Side-chain changes in a helical minibinder for an intersectin-2-like protein

The target, an intersectin-2-like protein from Euteleostomi (possibly a single domain of it), has the sequence: LGPPASPGSRGDPRGLSGLAPFWALCPPGVPFVFLTAGHFSLLPARSQKSSGIGRLMVHVIEASELKACKPNGKSNPYCEVSLGSQSFSTRTLPDTLNPKWNFNCQFFIRDLRHDVLCLTLFDRDHFSPDDFLGRTEIPVATIRTEQEGRGPSTRRLLLHEVPTGEVWVRLDLQLFEQKSLP

The starting binder, 65 residues long, has the sequence: MSEIDELLDEIEDIQEAAISFVFDQMEYVSKHVSGGERDAAMDELEELKNRLAKIFRELERRLSQ

The two are predicted to dock like this:
Amino acid sequence: LGPPASPGSRGDPRGLSGLAPFWALCPPGVPFVFLTAGHFSLLPARSQKSSGIGRLMVHVIEASELKACKPNGKSNPYCEVSLGSQSFSTRTLPDTLNPKWNFNCQFFIRDLRHDVLCLTLFDRDHFSPDDFLGRTEIPVATIRTEQEGRGPSTRRLLLHEVPTGEVWVRLDLQLFEQKSLP
Amino acid sequence: MSEIDELLDEIEDIQEAAISFVFDQMEYVSKHVSGGERDAAMDELEELKNRLAKIFRELERRLSQ
């Protein structure tokens, strides 16, 4: 339809409420999902992808007793949070072995049986490559089973491949299609 | 470095809101759209989420120097 064709007026962040949601780019009266579906009607093979079943909300609260990587007995830790090909990263906190990030991220869950959440901690250094501070993994199937028993909860995860360290997270798995388990 | 910390706080707030919005759309699609249109919409939403996540990860990395 004719009115939405103005080239400079749509989706401009400087003219609309800061970070305007991308649905503000849709023509009036057309749900966002129909625009995306129509746009991708020319993309073969995408119908093969399995539909997502939910999201995993991850709150990376803090870590403690991290390995010291600097001569002053401290580190500049940050945490990479990954699941499959998706990753997020916390900020780097300087000069601490007990960083408190309080970082939130969310992951698309496709396969409860095979998806694994991975947290990998690094020391950021100005003068050398980042050092490894440890890694921990938890299968989404395990998260689901424990959440079904007790609801979402804060978990302490021991860091592996290093002599010390632990990370505290809160995990909340939310399924899109109300196919509740018995 | 308080200005950088304030910027990182804002970036993390925006990331949470943007990613939550994408998942709200995915939930809508899962309930109300069917067939090939559903698959196409979910693929586009996942691609948007992936691009957003990559941008936010890179911003965190660059600003944490």

The site is a sheet surface formed by the target's G54 and R55, Q86 to S89, and N102 to F108, bordered by loop residues including I53, R91, R110 and F176 to K179. The binder lays two helices across it. Every structure and outcome here is a computed prediction, with no measured affinity behind it. Mutations always refer to the binder, and each mutant is built from, and compared with, the best design so far.

The first mutant is S30P, late in helix 1, where the serine only grazes the target's F176 and E177. It underperforms the starting design in silico by a wide margin, and no reliable bound structure emerges. Proline lacks a backbone NH and strains a helix, so it probably distorts this end of the binder.

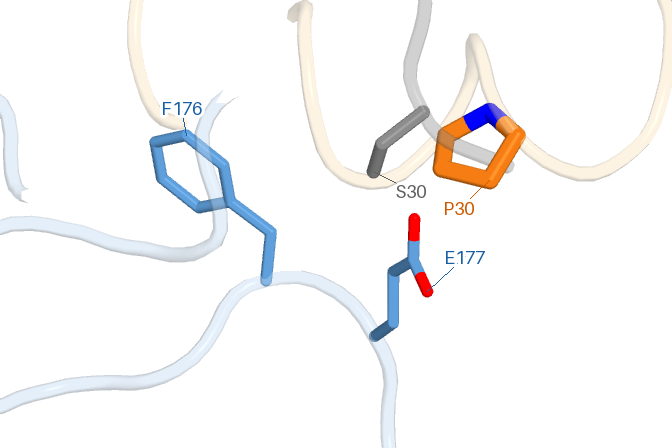
S30P overlaid on the earlier pose by target F176 and E177, with the old side chain gray, the new one orange and target residues blue. The close-ups each come from a single predicted structure, whose polar contacts are dashed; some don't hold up in repeat predictions, and the text doesn't count them.

In Y28I + M42F, the helix 1 tyrosine has no consistent target partner, while the helix 2 methionine rests against the target's F108 and F176. The pair is predicted to weaken binding greatly. The model cannot place this mutant with confidence, and the loss cannot be assigned to either mutation from this comparison.

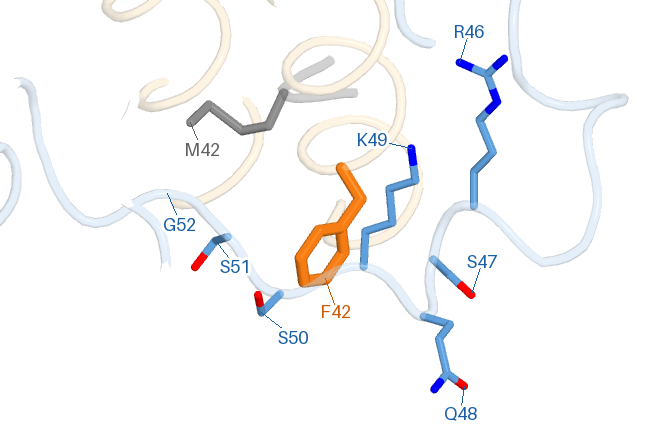
M42F overlaid on the earlier pose, with target R46 to G52.

D43E lengthens a helix 2 aspartate that just brushes the target's R46. The mutant underperforms in silico, and its placement is uncertain. The charge is unchanged, so side-chain length may matter, but so faint a contact explains little.

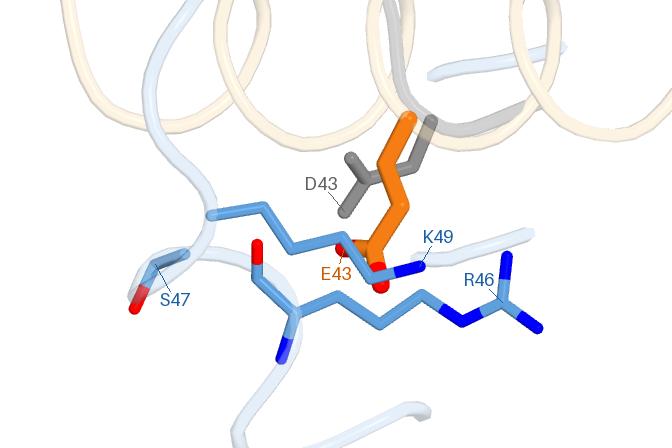
D43E overlaid on the earlier pose, with target R46, S47 and K49.

D43W replaces the same aspartate, at the fringe of target R46, with a large aromatic ring. Predicted binding weakens sharply, again without a dependable structure. Both replacements are larger than aspartate, which suggests that a short acid suits this position, with tryptophan costing the charge as well.

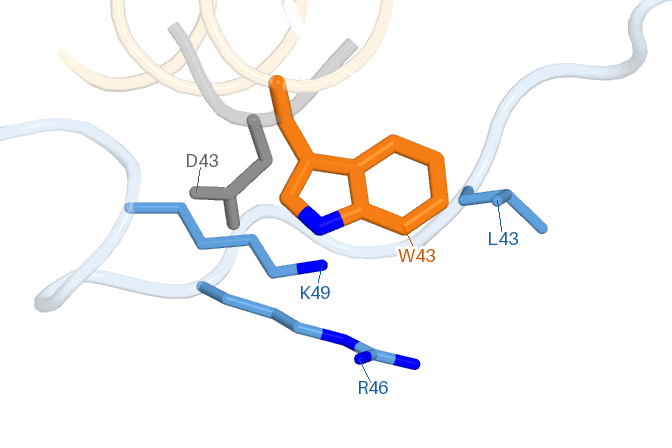
D43W with target L43, R46 and K49.

Near the start of helix 1, D5Q neutralizes an aspartate in marginal contact with the target's R91. This mutant is predicted to weaken binding and gives no trustworthy complex. The binder's D9 and E12 form salt bridges with R91, and D5 may add to that attraction even from a distance.

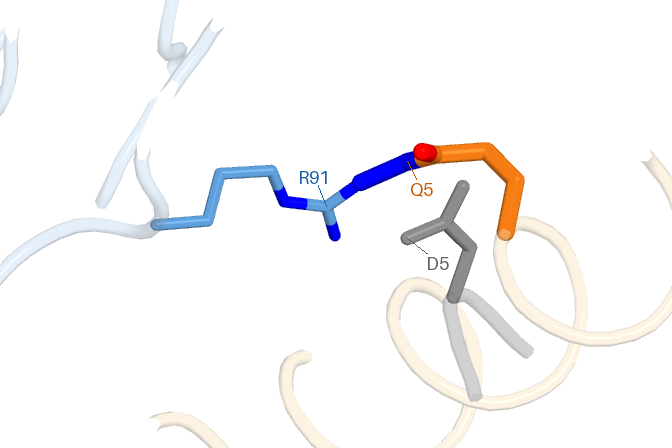
D5Q beside target R91.

K31S shortens a lysine at the far end of helix 1 that lightly touches the target's F176 and Q178. In silico the mutant underperforms, with its position on the target unresolved. Serine gives up both reach and positive charge, either of which could help near the target's acidic E177.

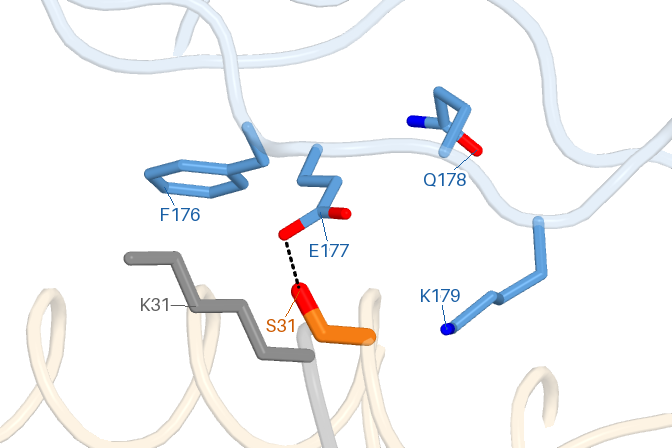
K31S with target F176 to K179.

Q15R + M42F changes both helices. Q15 lies against the target's F88 and F103 and hydrogen-bonds to the backbone of N104, while M42 sits on target F108 and F176. The mutant outperforms the starting design by a wide margin in silico and becomes the best design so far. R15 keeps the contacts with F88 and N104, and F42 now meets the target's I53. The binder also shifts: its D5, E12 and E16 gain contacts with target R91, N104 and C105, respectively, while its E60 and S64 let go of target R91 and T92. Arginine can lie along an aromatic ring and phenylalanine suits an aliphatic neighbor, so either could contribute. Evidently F42 is not harmful in every setting.

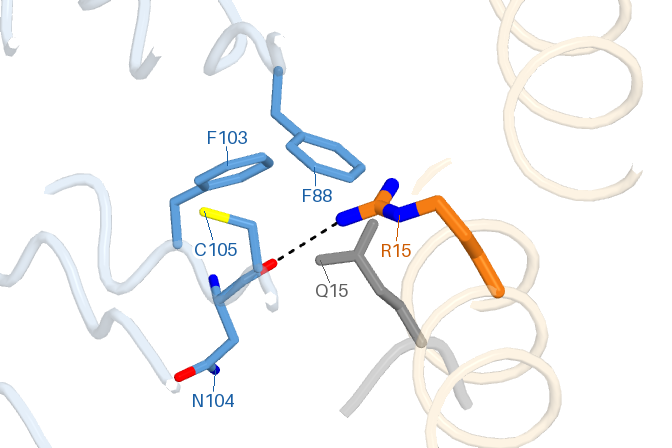
Q15R with target F88, F103, N104 and C105.

D9N + E37I removes two acids. D9 forms a salt bridge with the target's R91, and E37, in helix 2, has no regular partner. Binding is predicted to weaken. N9 retains a hydrogen bond to R91, I37 skims the target's F34 and F40, and the binder's A40 also reaches target F40. Trading a charged pair for a neutral bond is a plausible cause, although E37I may share the responsibility.

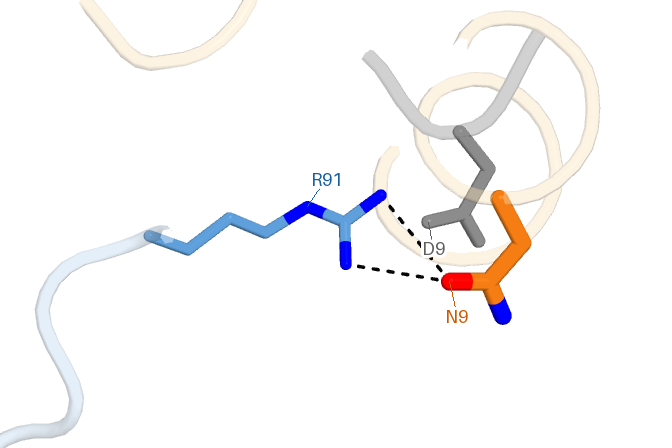
D9N beside target R91.

Y28F + K31Y alters two residues late in helix 1. In the shifted binder, Y28 leans on the target's P31, and K31 sits at the edge of target E177 and K179. The mutant underperforms severely in silico and cannot be placed reliably. The missing hydroxyl at 28, the missing charge at 31, or both could be responsible.

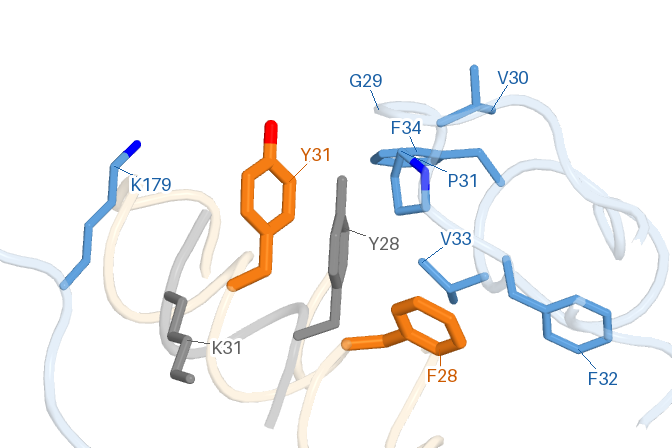
Y28F + K31Y overlaid on the earlier pose, with target G29 to F34 and K179.

K31R exchanges that lysine, still only grazing target E177 and K179, for the other long basic residue. It is predicted to strengthen binding and is carried forward. R31 settles against E177, and the binder's F42 gains the target's F108, although the binder's D5, E12 and K49 give up contacts. Arginine's reach and broad charged group probably engage the glutamate better, consistent with the poorer showing of the mutants carrying uncharged serine or tyrosine here.

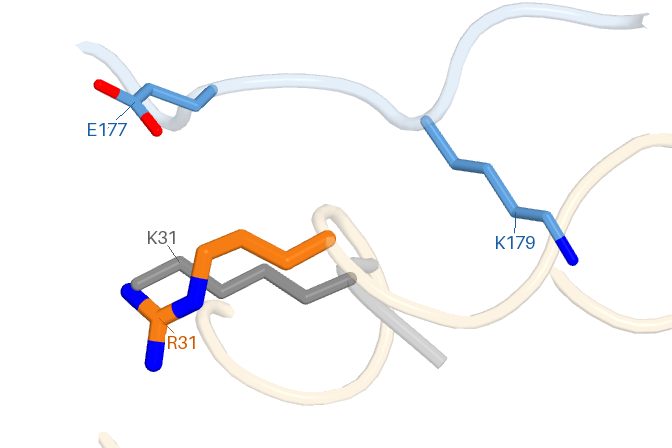
K31R with target E177 and K179.

Y28I is now tested alone, with the tyrosine lying against the target's G29 and P31 and hydrogen-bonding to the G29 backbone. A large loss of binding is predicted, and no convincing complex forms. Isoleucine supplies neither the ring nor the hydroxyl, and its branched side chain is less favorable in a helix. This suggests that Y28I also hurt the earlier Y28I + M42F mutant, though the tyrosine had no stable contact then and may support the binder's own structure too.

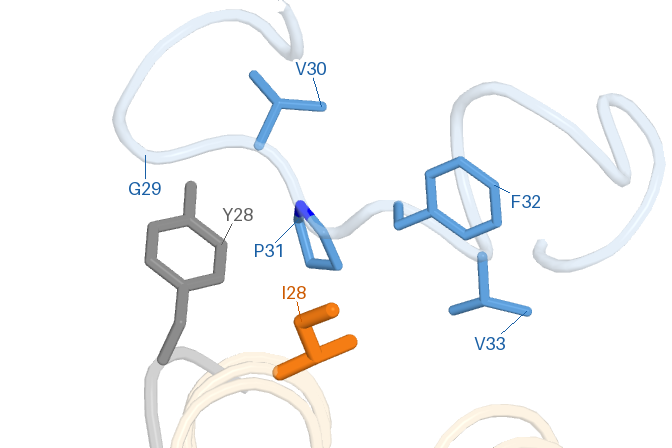
Y28I overlaid on the earlier pose, with target G29 to V33.

R57Q changes a helix 2 arginine that by now makes only glancing contact with the target's S87 and F88. The mutant outperforms its parent in silico and becomes the best design so far. Q57 hydrogen-bonds to the backbone of target S87 and S89 and rests on F88. The binder shifts again, its E12 regaining the backbone of target N104 as its A41 and E44 leave target F40. An amide can both donate and accept hydrogen bonds, which likely makes it a good match for exposed strand backbone.

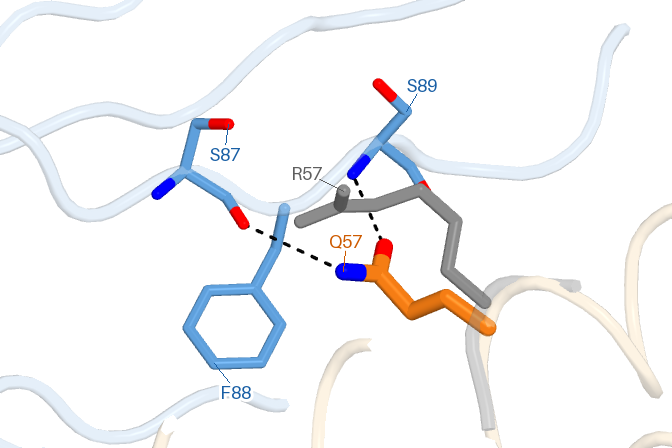
R57Q with target S87, F88 and S89, the old binder overlaid on the new pose.

S30A + R31K acts where the binder meets the target's C-terminal loop. S30 now contacts target F176, hydrogen-bonds to the backbone of E177 and pairs its own backbone with that of K179, while R31 forms a salt bridge with E177. Predicted binding weakens drastically, leaving no dependable structure. Alanine removes the hydroxyl, and lysine undoes an earlier gain. That gain was smaller than this loss, hinting that S30 matters too, although S30A is not tested alone.

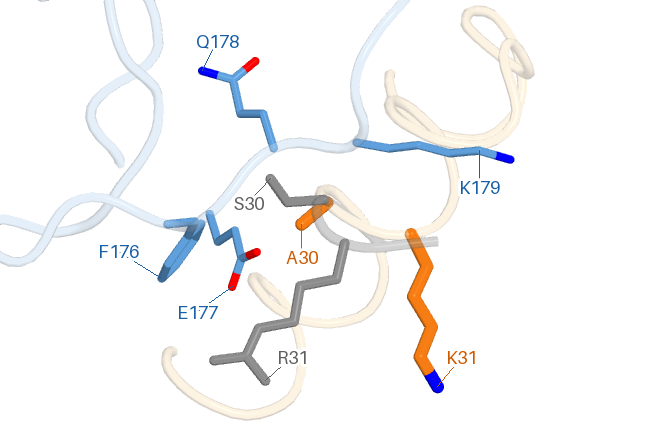
S30A + R31K overlaid on the earlier pose, with target F176 to K179.

R15Q + D39E restores the original glutamine and lengthens a helix 2 acid. R15 touches the target's F88 and F103 and bonds to the N104 backbone, while the backbone of D39 bonds to target R110. This mutant underperforms in silico. Q15 is left with just a slight contact to F88, and as the binder moves, its D5 loses a salt bridge to target R91 and its E12 loses target F103 and N104. New salt bridges, from E39 to target R110 and from the binder's D24 to target R55, apparently do not compensate. The pattern suggests that R15 helps seat helix 1, though an effect of D39E cannot be excluded.

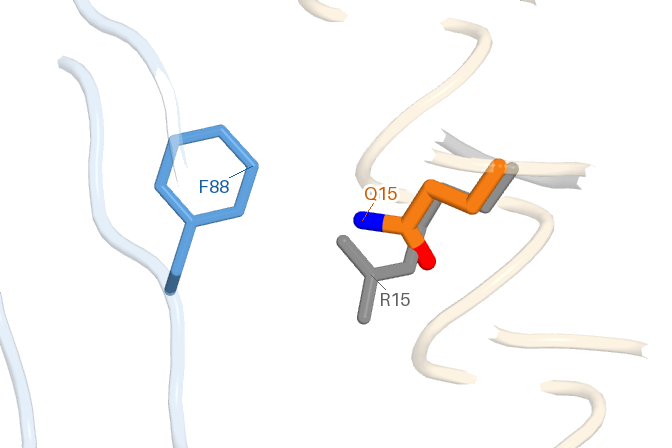
R15Q beside target F88, the old binder overlaid on the new pose.

V33A trims a valine in the loop between the helices that scarcely reaches the target's K179. Predicted binding is essentially unchanged, and the mutation is not kept. A33 is just as peripheral. The binder shifts, its R15 losing target F103 and its H32 losing a backbone bond to K179, without evident cost. The valine side chain probably contributes little.

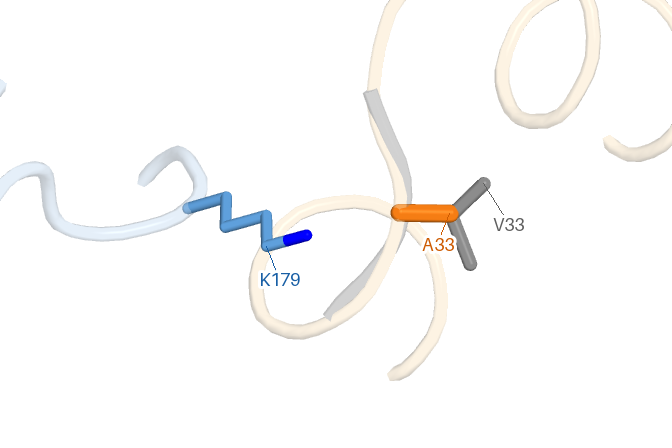
V33A beside target K179, the old binder overlaid on the new pose.

S20M replaces a serine in the middle of helix 1 that hydrogen-bonds to the target's R55 and Q106. The mutant falls far behind in silico and has no well-defined placement. Methionine cannot reproduce those bonds and probably crowds a closely fitted polar spot.

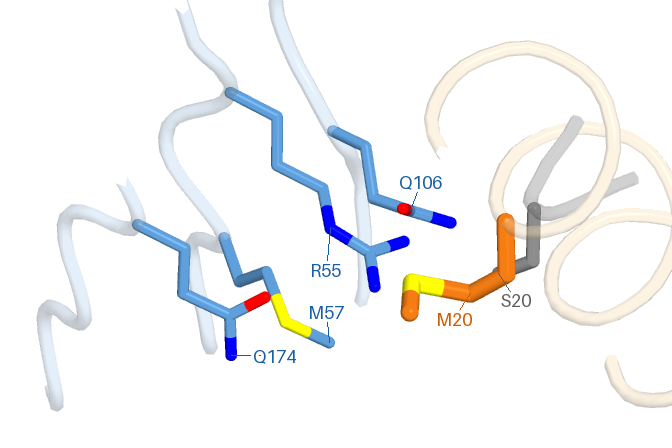
S20M overlaid on the earlier pose, with target R55, M57, Q106 and Q174.

The best design overall carries Q15R + K31R + M42F + R57Q. It greatly outperforms the starting design in silico, and its interface is modelled with confidence. Its sequence is: MSEIDELLDEIEDIREAAISFVFDQMEYVSRHVSGGERDAAFDELEELKNRLAKIFQELERRLSQ

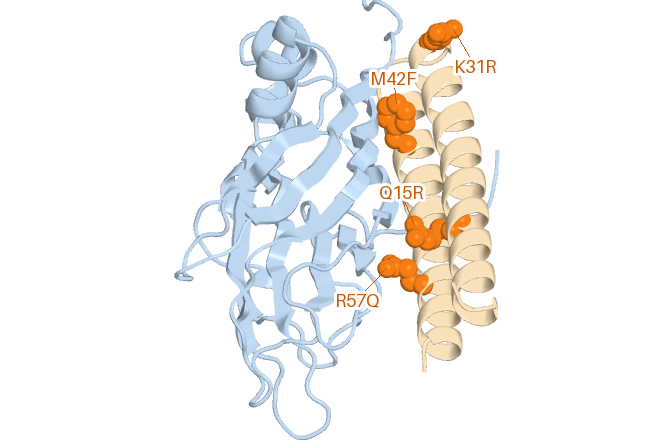
The final complex, with the target pale blue, the binder pale orange and the side chains that differ from the start as orange spheres.

For this target, the predictions favor a hydrophobic center surrounded by well-matched polar groups. The binder's I19, F23, M26, F42 and A53 cover a surface that includes target I53, F88, F108 and F176, although among these only position 42 is varied. Acids at binder positions 5, 9, 43 and 46 face the target's R91 and R110. Arginine is favored at 31, against target E177, and probably at 15, over target F88 and F103. Glutamine at 57 suits the backbone of target S87 and S89, and the small hydroxyl side chains at 20 and 30 bond to target R55 and Q106 and to the C-terminal loop. Tyrosine is best retained at 28, while loop position 33 tolerates alanine. The predictions argue against proline at 30, larger side chains at 20 or 43, neutralizing the acids near target R91, and removing the positive charge at 31.